Researcher: This site on a MerR family transcriptional regulator from Lactobacillales mixes exposed hydrophobic side chains with charges of both signs. A binder has to cover the greasy surface without burying a charge that has no partner.

The target is: MKEKEFRRNMAVFPIGSVMKLTDLSARQIRYYEDQELIKPDRNEGNRRMYSLNDMDRLLEIKDYISEGYNIAAIKKNMLNVRRSPRKP

The starting design, a 64-residue minibinder, is: QRRRRRRFEDDPRTLIRALYILIEILRNSDEGDEDKYIPEENKEIIRELIRDFYELIIERLRRR

Predicted structure:
């Protein structure tokens, strides 16, 4: 059953939780959202809510930064995957 | 050459740390702080994620 994969995509984490799990600041997380590298959901109070899949992408961004990529290069590598989510 | 997906729980050190943090997140949920507030329905999903991570740890220990 794919319930575990479904749960990974459920947007259940507020930004404070994401900061703890990824070691990123709120400013960094919102910046990456502005660059369209992640797309969190909004709850009824119009607050951003994140999934584990969003955190995977944040960890990917961190990896690219540590490898010396600038944001333009990161977008080039990551938006192709995100923008066209072709299934295998 | 496309990069393979990386998952949060693939690193064993991150997985154990994540489990601790998830438990702490549930205990520290606070309606007065929107950055930390987690509705009960979302808490249940987080509890299920905790169980998923625990099962992964156990599975990896058995493979040794």
């Amino acid at each position: 059953m794919k319930e575990k994969e479904f749960r990974r995509n459920m947007a259940v984490f507020p930004i404070g939780s994401v900061m703890k799990l990824t070691d990123l600041s709120a400013r960094q997380i919102r910046y990456y959202e502005d660059q369209e590298l992640i797309k969190p959901d909004r709850n009824e109070g119009n607050r951003r809510m994140y999934s584990l899949n969003d955190m995977d992408r944040l960890l990917e961004i961190k990896d690219y930064i540590s490898e010396g990529y600038n944001i333009a290069a990161i977008k080039k590598n990551m938006l192709n995957v995100r923008r066209s989510p072709r299934k295998p | 050459q496309r990069r393979r997906r990386r998952r949060f729980e693939d690193d064993p050190r991150t997985l154990i740390r994540a489990l601790y943090i998830l438990i702490e997140i549930l205990r520290n949920s606070d309606e007065g702080d929107e950055d930390k507030y987690i509705p009960e329905e979302n808490k249940e999903i987080i509890r299920e994620l905790i169980r998923d991570f625990y099962e992964l740890i156990i599975e990896r220990l058995r493979r040794r």

Modeller: However plausible they look, the structures and binding effects here are all computed, with none measured.

Researcher: Each candidate changes the reference, our best binder so far. Binder Glu9, in the opening loop, pairs with target Arg8 but sits near the like charge of target Asp56. Is the target predicted to be held more firmly after Glu9→Asp?

Modeller: No, about as firmly, so the reference stands. Aspartate keeps the salt bridge and avoids the close repulsion, with no evident benefit.

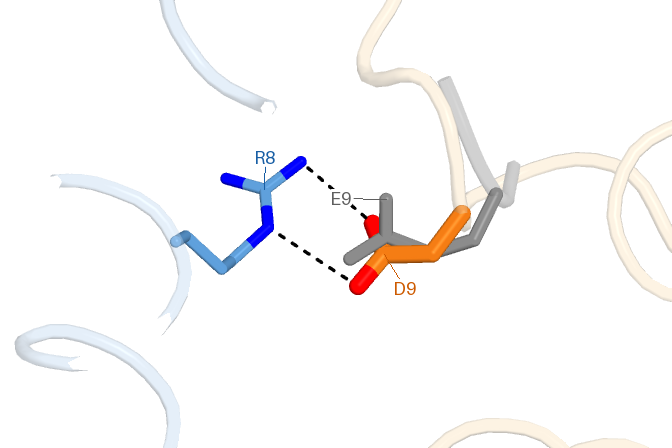
Glu9→Asp beside target Arg8, with the old side chain gray, the new one orange and target residues blue. Here and below, any dashes link polar atoms that lie close in one sampled model; a bond that most other predictions lack is treated as absent in the text.

Researcher: How would you tag Gln1→Ser, Pro12→Leu, Asn42→Asp and Leu61→Arg together: better, worse or tie? Only Asn42, in the binder's second helix, has a steady contact, with target Val12.

Modeller: A predicted tie, so none is kept. Asp42 still rests on that valine and the others stay uninvolved, which may explain it. Binder Arg3 loses its salt bridge to target Glu67.

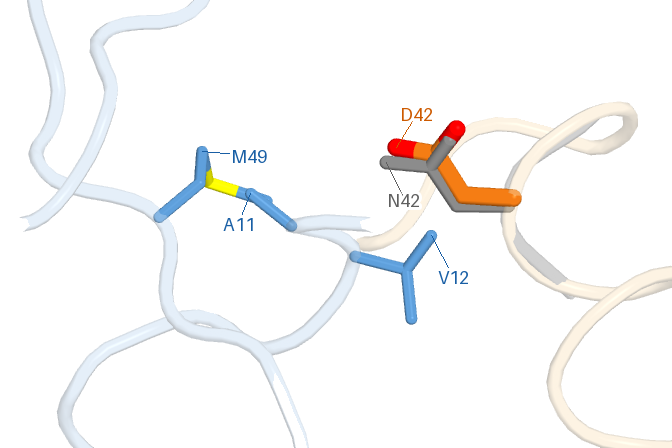
Asn42→Asp with target Ala11, Val12 and Met49.

Researcher: Binder Phe53, in the second helix, lies against target Leu52. Is Phe53→Trp favourable or unfavourable?

Modeller: Neither; it is predicted to be neutral and is dropped. The larger ring finds only the same leucine, and the binder's Arg3 bridge again disappears.

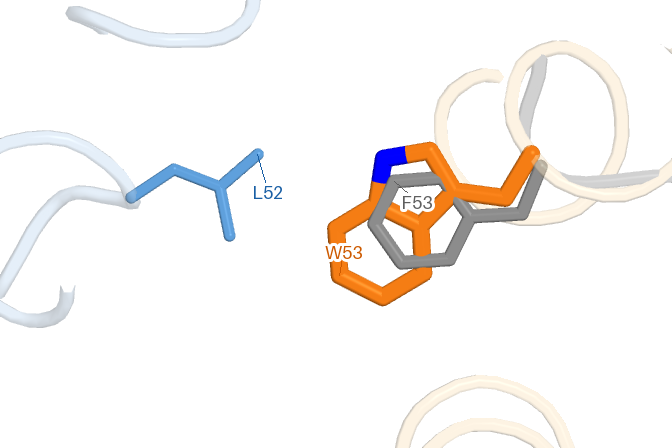
Phe53→Trp beside target Leu52.

Researcher: On the same helix, Glu48 both touches and ion-pairs with target Arg7. Does Glu48→Tyr make a worse binder?

Modeller: No, predicted binding is about the same, and the reference stays. Tyrosine keeps the contact, while this salt bridge and binder Arg3's are lost. Covering the target arginine may be as useful as pairing with it.

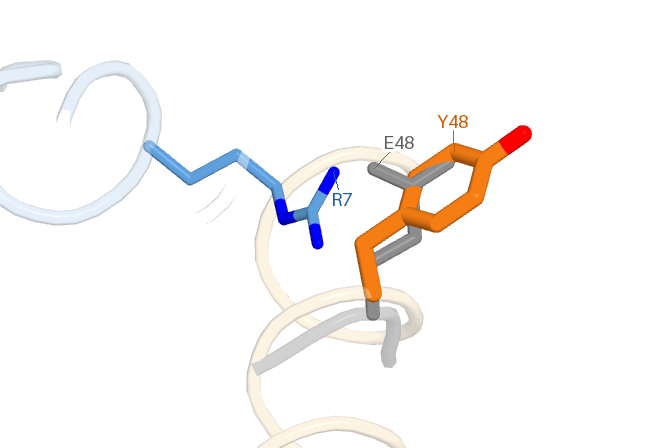
Glu48→Tyr beside target Arg7.

Researcher: Binder Gln1 has no steady partner, while Phe8 in the same loop touches target Leu21 and Leu59 and hydrogen-bonds through its backbone to target Asp56. Do Gln1→Ser and Phe8→Leu improve or worsen binding?

Modeller: They improve predicted binding, and both enter the reference. Leu8 keeps the backbone bond but loses the ring's packing, so the contacts don't explain the gain, and neither change is isolated.

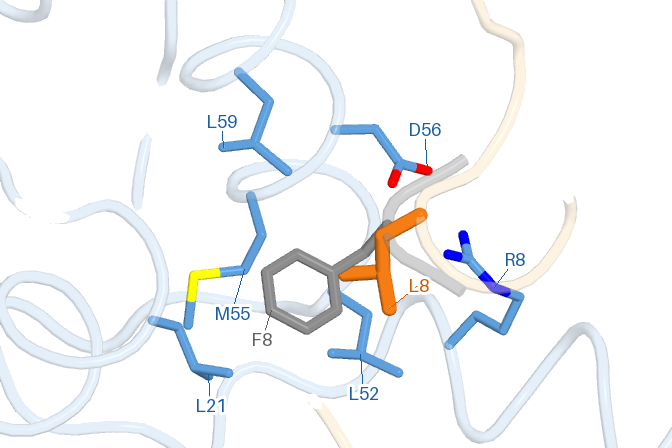
Phe8→Leu among target Arg8, Leu21, Leu52, Met55, Asp56 and Leu59.

Researcher: Binder Ala18, in the first helix, grazes target Leu21. Binder Asn42 meets target Val12, Glu48 pairs with target Arg7, and Leu49 touches target Arg7, Phe13 and Leu52. Do Ala18→Val, Asn42→Asp, Glu48→Leu and Leu49→Ile make the association less stable?

Modeller: No, it is predicted to become more stable, and all four carry forward. Val18 and Asp42 keep similar contacts, Leu48 lies against target Arg7 without a bridge, and Ile49 touches target Phe13 and Leu52. Binder Arg3, Leu22 and Ile45 gain packing on target Tyr64, Leu21 and Arg7, respectively. The set may improve the hydrophobic fit.

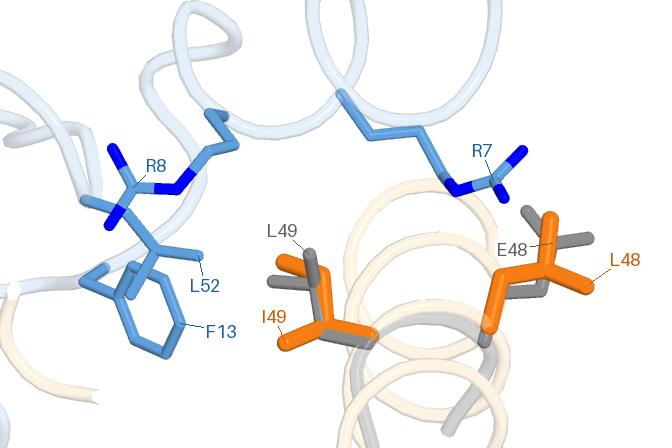
Leu49→Ile and Glu48→Leu with target Arg7, Arg8, Phe13 and Leu52.

Researcher: Binder Arg6, in the opening loop, touches target Leu59 and pairs with target Asp63. Does Arg6→Ala hold the target more firmly?

Modeller: No, about as firmly in the prediction, so arginine stays. Alanine only brushes target Asp56, suggesting that the old contacts contribute little in this pose.

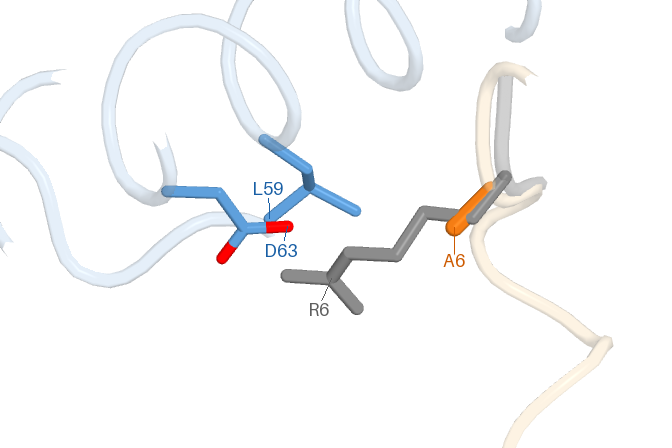
Arg6→Ala with target Leu59 and Asp63.

Researcher: Nearby, binder Arg4 has no lasting target contact. Is Arg4→Leu better, worse or a tie?

Modeller: Better, as predicted binding goes, and it becomes the reference. Leu4 settles against target Asn53, Asp56 and Arg57, probably covering the nonpolar parts of these polar residues. The loop's contacts also shift: binder Arg3 leaves target Tyr64 and Glu67, while binder Arg6 leaves target Leu59, pairs with target Glu5 and lies against target Arg8 despite their like charges.

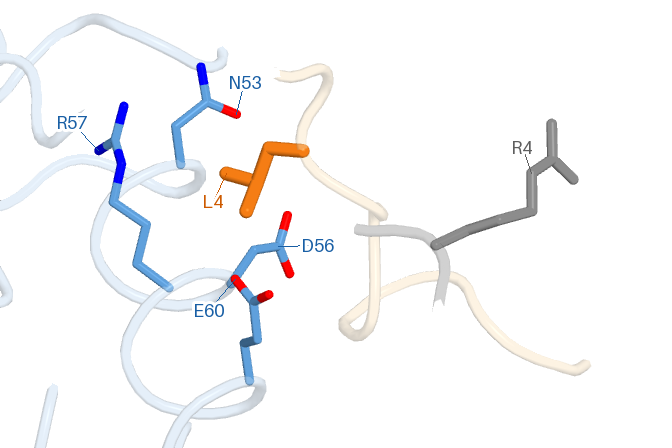
Arg4→Leu with target Asn53, Asp56, Arg57 and Glu60, the old binder laid onto the new pose.

Researcher: Binder Ile38, in the loop between the helices, rests on target Pro14. Does Ile38→Met improve or worsen binding?

Modeller: It worsens predicted binding and is dropped. Methionine only skims target Val12 and Pro14. Binder Ile25, Glu34 and Asp35 each lose packing, although binder Arg17 gains a hydrogen bond to the backbone of target Lys20. The branched isoleucine may seat this loop better.

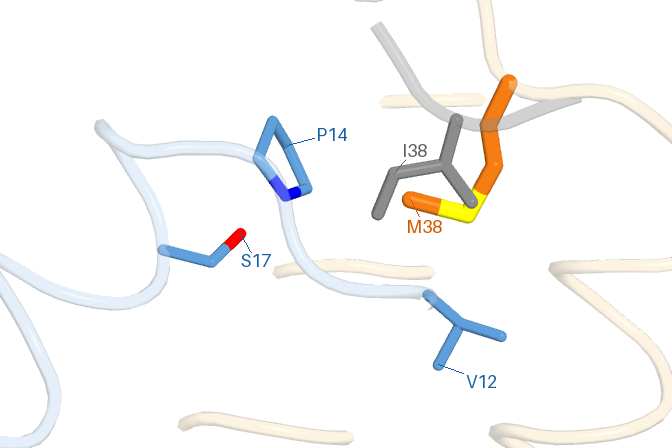
Ile38→Met with target Val12, Pro14 and Ser17.

Researcher: With binder Arg6 now against target Glu5 and Arg8, is Arg6→Ala favourable or unfavourable?

Modeller: Unfavourable in the prediction, so arginine remains. Alanine has no steady partner, and binder Leu4 loses its packing, though binder Phe53 gains contact with target Leu52. Arg6 seems to support the new loop pose, which would explain why a once neutral change now has a cost.

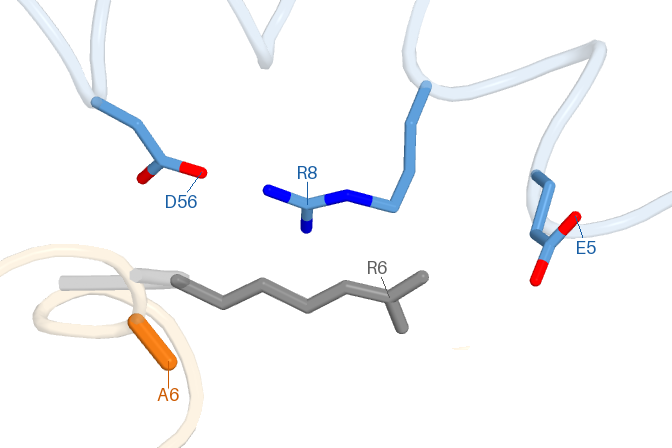
Arg6→Ala with target Glu5, Arg8 and Asp56.

Researcher: Suppose Arg6→Ala, removing that bridge to target Glu5, comes with Phe53→Tyr, where the present ring just grazes target Leu52. Is that a worse binder?

Modeller: Yes, it is predicted to bind worse, and neither is kept. Ala6 has no steady contact, and Tyr53 only brushes target Arg8 and Leu52. Binder Leu4 again comes away, a plausible source of the loss.

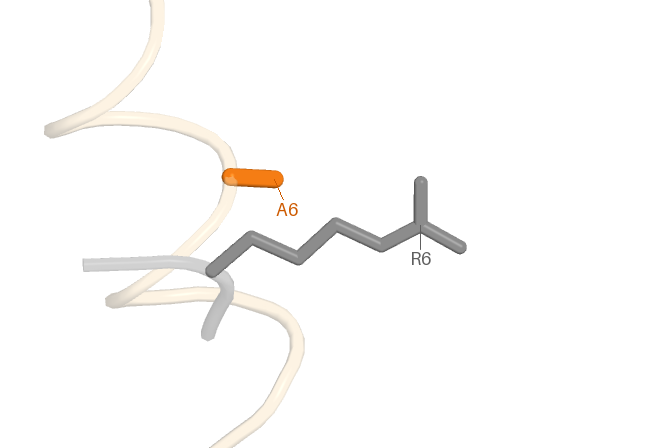
Arg6→Ala, the old binder laid onto the new pose, with no target residue close enough to draw.

Researcher: Binder Glu9 pairs with target Arg8, and Tyr37, in the binder's middle loop, skims target Pro14. Do Glu9→Asp and Tyr37→Ile destabilise the association?

Modeller: Yes, computed stability falls, so the reference holds. Asp9 keeps the bridge, Ile37 makes a backbone hydrogen bond to target Arg47, and binder Arg6 regains target Leu59 and Asp63. But binder Leu4 loses its packing and binder Arg7 nears the like charge of target Arg8, which may outweigh those gains.

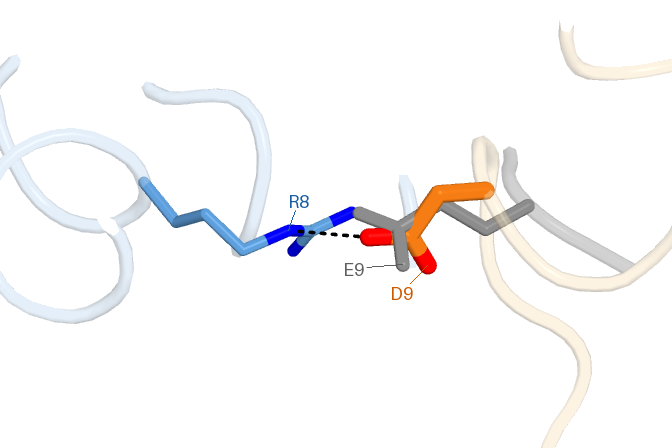
Glu9→Asp beside target Arg8.

Researcher: Binder Asp35 touches target Ile15 and bonds backbone to backbone with target Gly16. Binder Asp42 touches target Val12 and pairs with target Arg86, while Lys36 and Phe53 graze target Pro14 and Leu52, respectively. Is the hold firmer with Asp35→Ser, Lys36→Ile, Asp42→Ser and Phe53→His?

Modeller: No, it is predicted to be less firm, and all are dropped. Ser35 keeps only the backbone bond and Ser42 only the valine contact. Ile36 meets target Gly16, and His53 grazes target Leu52. Losing the aspartates' packing and salt bridge could be responsible, but the effects can't be separated.

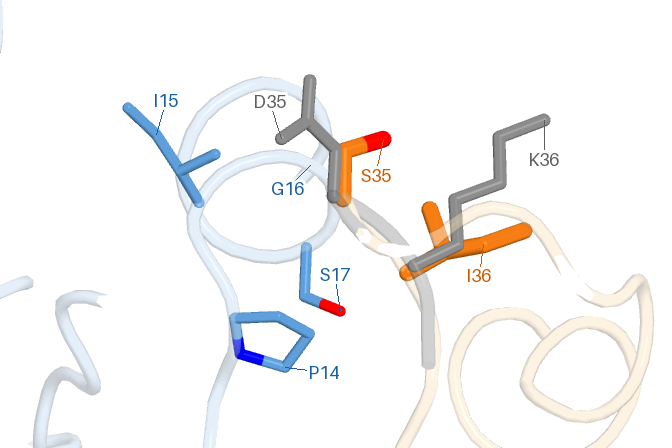
Asp35→Ser and Lys36→Ile with target Pro14, Ile15, Gly16 and Ser17.

Researcher: Binder Ile49 now sits against target Arg7, Phe13 and Leu52. Is the reversal Ile49→Leu better, worse or a tie?

Modeller: Worse by prediction, so isoleucine stays. Leucine has the same partners, and binder Phe53 even gains packing on target Leu52, so the contacts don't explain it. Perhaps branching nearer the backbone fits this patch better.

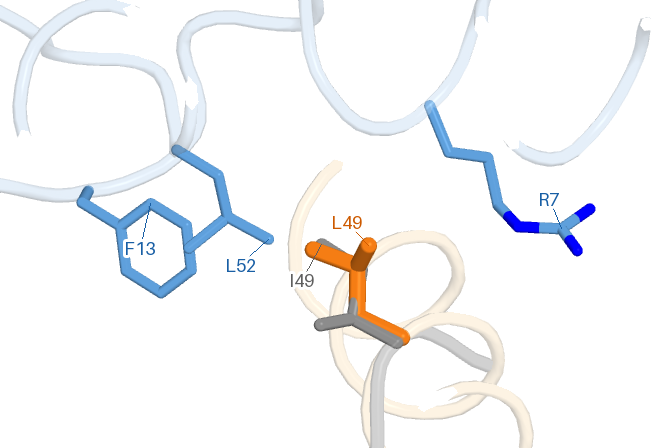
Ile49→Leu with target Arg7, Phe13 and Leu52.

Researcher: Binder Arg6 meets target Glu5 and Arg8, and Ile38 covers target Pro14. Does combining Arg6→Ala with Ile38→Met improve or worsen binding?

Modeller: It greatly worsens predicted binding and is discarded. Both new side chains make only glancing contacts, and binder Leu4 loses its packing. Hydrogen bonds from binder Arg17 and Asp35 to target Lys20 and Arg47 appear, but apparently cannot offset loosening both loops.

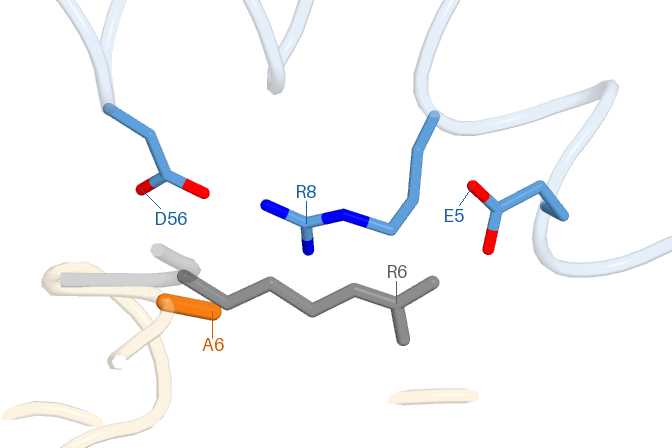
Arg6→Ala with target Glu5, Arg8 and Asp56.

Researcher: Binder Arg7 touches target Leu59 and Glu60, pairs with target Asp63 and makes a backbone hydrogen bond to target Asp56. Binder Arg2 meets target Leu79, Glu9 pairs with target Arg8, and Asp35 meets target Ile15 and Gly16. Are Arg2→Tyr, Arg7→Lys, Glu9→Phe and Asp35→Glu together favourable or unfavourable?

Modeller: Unfavourable, as modelled, so none is kept. Tyr2 finds target Arg83 and Glu35 preserves the old contacts, but Lys7 and Phe9 merely brush target Asp56 and Arg8. Binder Arg6 loses its bridge and Leu4 much of its packing, so the opening loop probably loosens.

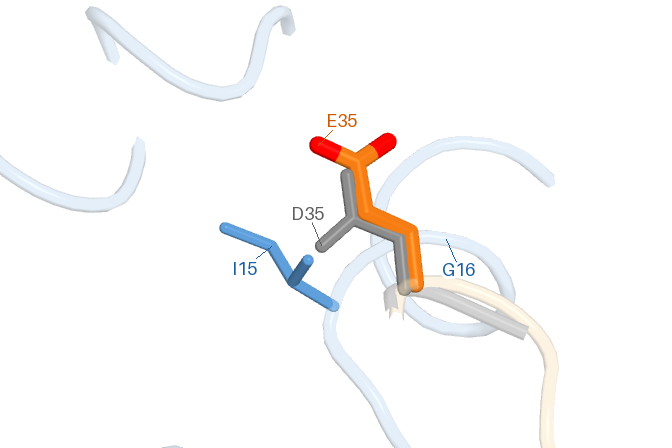
Asp35→Glu with target Ile15 and Gly16.

Researcher: Binder Ile46, in the second helix, covers target Val12 and Phe13. Does Ile46→Val make a worse binder when Arg6→Ala also removes the bridge to target Glu5?

Modeller: Yes, it is expected to bind worse, and the reference stands. Valine keeps both partners, while Ala6 has no steady one and binder Leu4 and Arg7 lose some packing. Arg6→Ala alone could account for this, leaving valine's effect unclear.

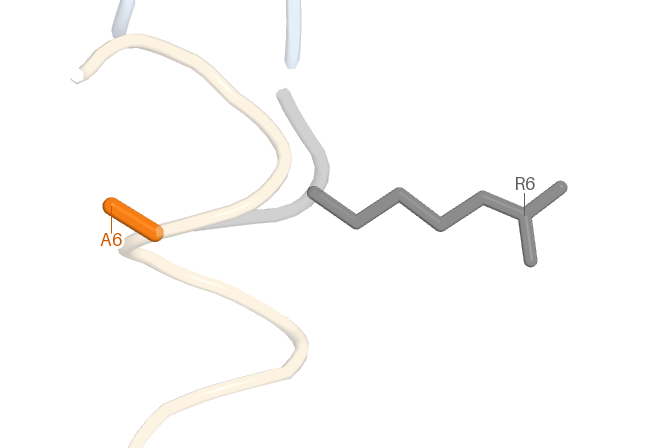
Arg6→Ala, the old binder laid onto the new pose, with no target residue near enough to show.

Researcher: Binder Arg7 spans target Asp56, Leu59, Glu60 and Asp63, and Glu9 pairs with target Arg8. In the binder's second helix, Glu41 has no steady partner and Leu48 covers target Arg7. Do Arg7→Tyr, Glu9→Asn, Glu41→Ala and Leu48→Val make the association less stable?

Modeller: Yes, far less stable by prediction, and the candidate is dropped. Its placement is too uncertain to describe new contacts. Removing the loop's salt-bridging charges is a plausible cause, though no single change can be blamed.

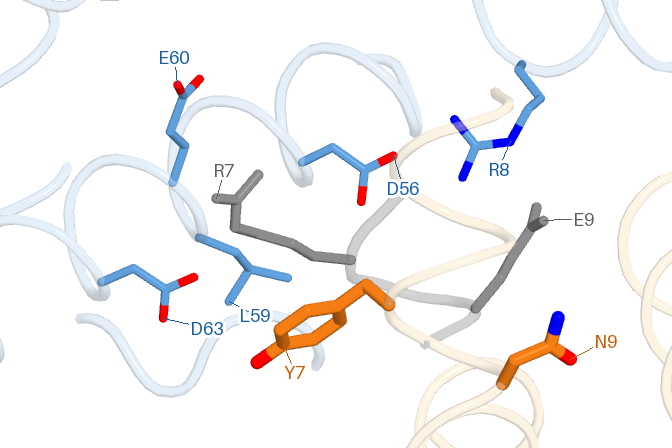
Arg7→Tyr and Glu9→Asn with target Arg8, Asp56, Leu59, Glu60 and Asp63, the variant laid onto the earlier design's pose.

Researcher: Which design is best overall?

Modeller: The one carrying Gln1→Ser, Arg4→Leu, Phe8→Leu, Ala18→Val, Asn42→Asp, Glu48→Leu and Leu49→Ile. It is predicted to bind far better than the start, with a confidently modelled interface.

Its sequence is: SRRLRRRLEDDPRTLIRVLYILIEILRNSDEGDEDKYIPEEDKEIIRLIIRDFYELIIERLRRR

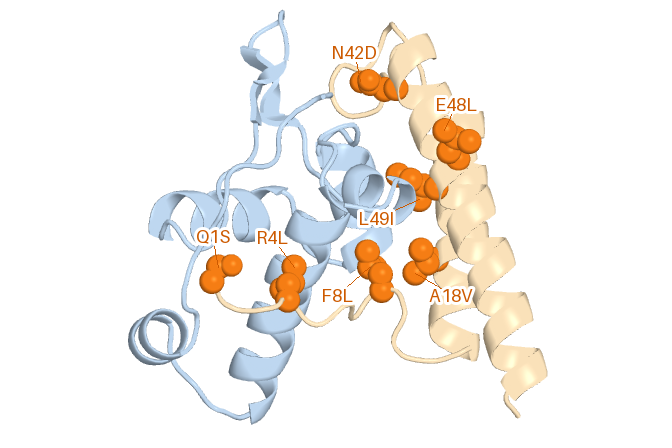
The final complex, with the target pale blue, the binder pale orange and side chains that differ from the start as orange spheres.

Researcher: What does this target want from a binder?

Modeller: The predictions favour an aliphatic centre. Binder Val18, Ile21 and Ile25 cover target Leu21, while binder Leu22, Ile45, Ile46 and Ile49 cover the patch around target Val12, Phe13 and Leu52. Single changes support isoleucine at 49, isoleucine at 38 against target Pro14, and leucine at 4.

Around that centre, they favour matched charges: binder Arg6 and Arg7 facing target Glu5 and Asp63, and binder acids at 9, 34, 42, 52 and 55 facing target Arg8, Arg47, Arg86, Arg7 and Lys4. Most of these pairs rest on modelled contacts or grouped changes, and position 48 does without its charge.

They disfavour methionine at 38, leucine at 49 and, once Leu4 is present, alanine at 6. Changes that pull Leu4 off the target repeatedly go with weaker predicted binding, so each substitution is best judged together with the loop around it.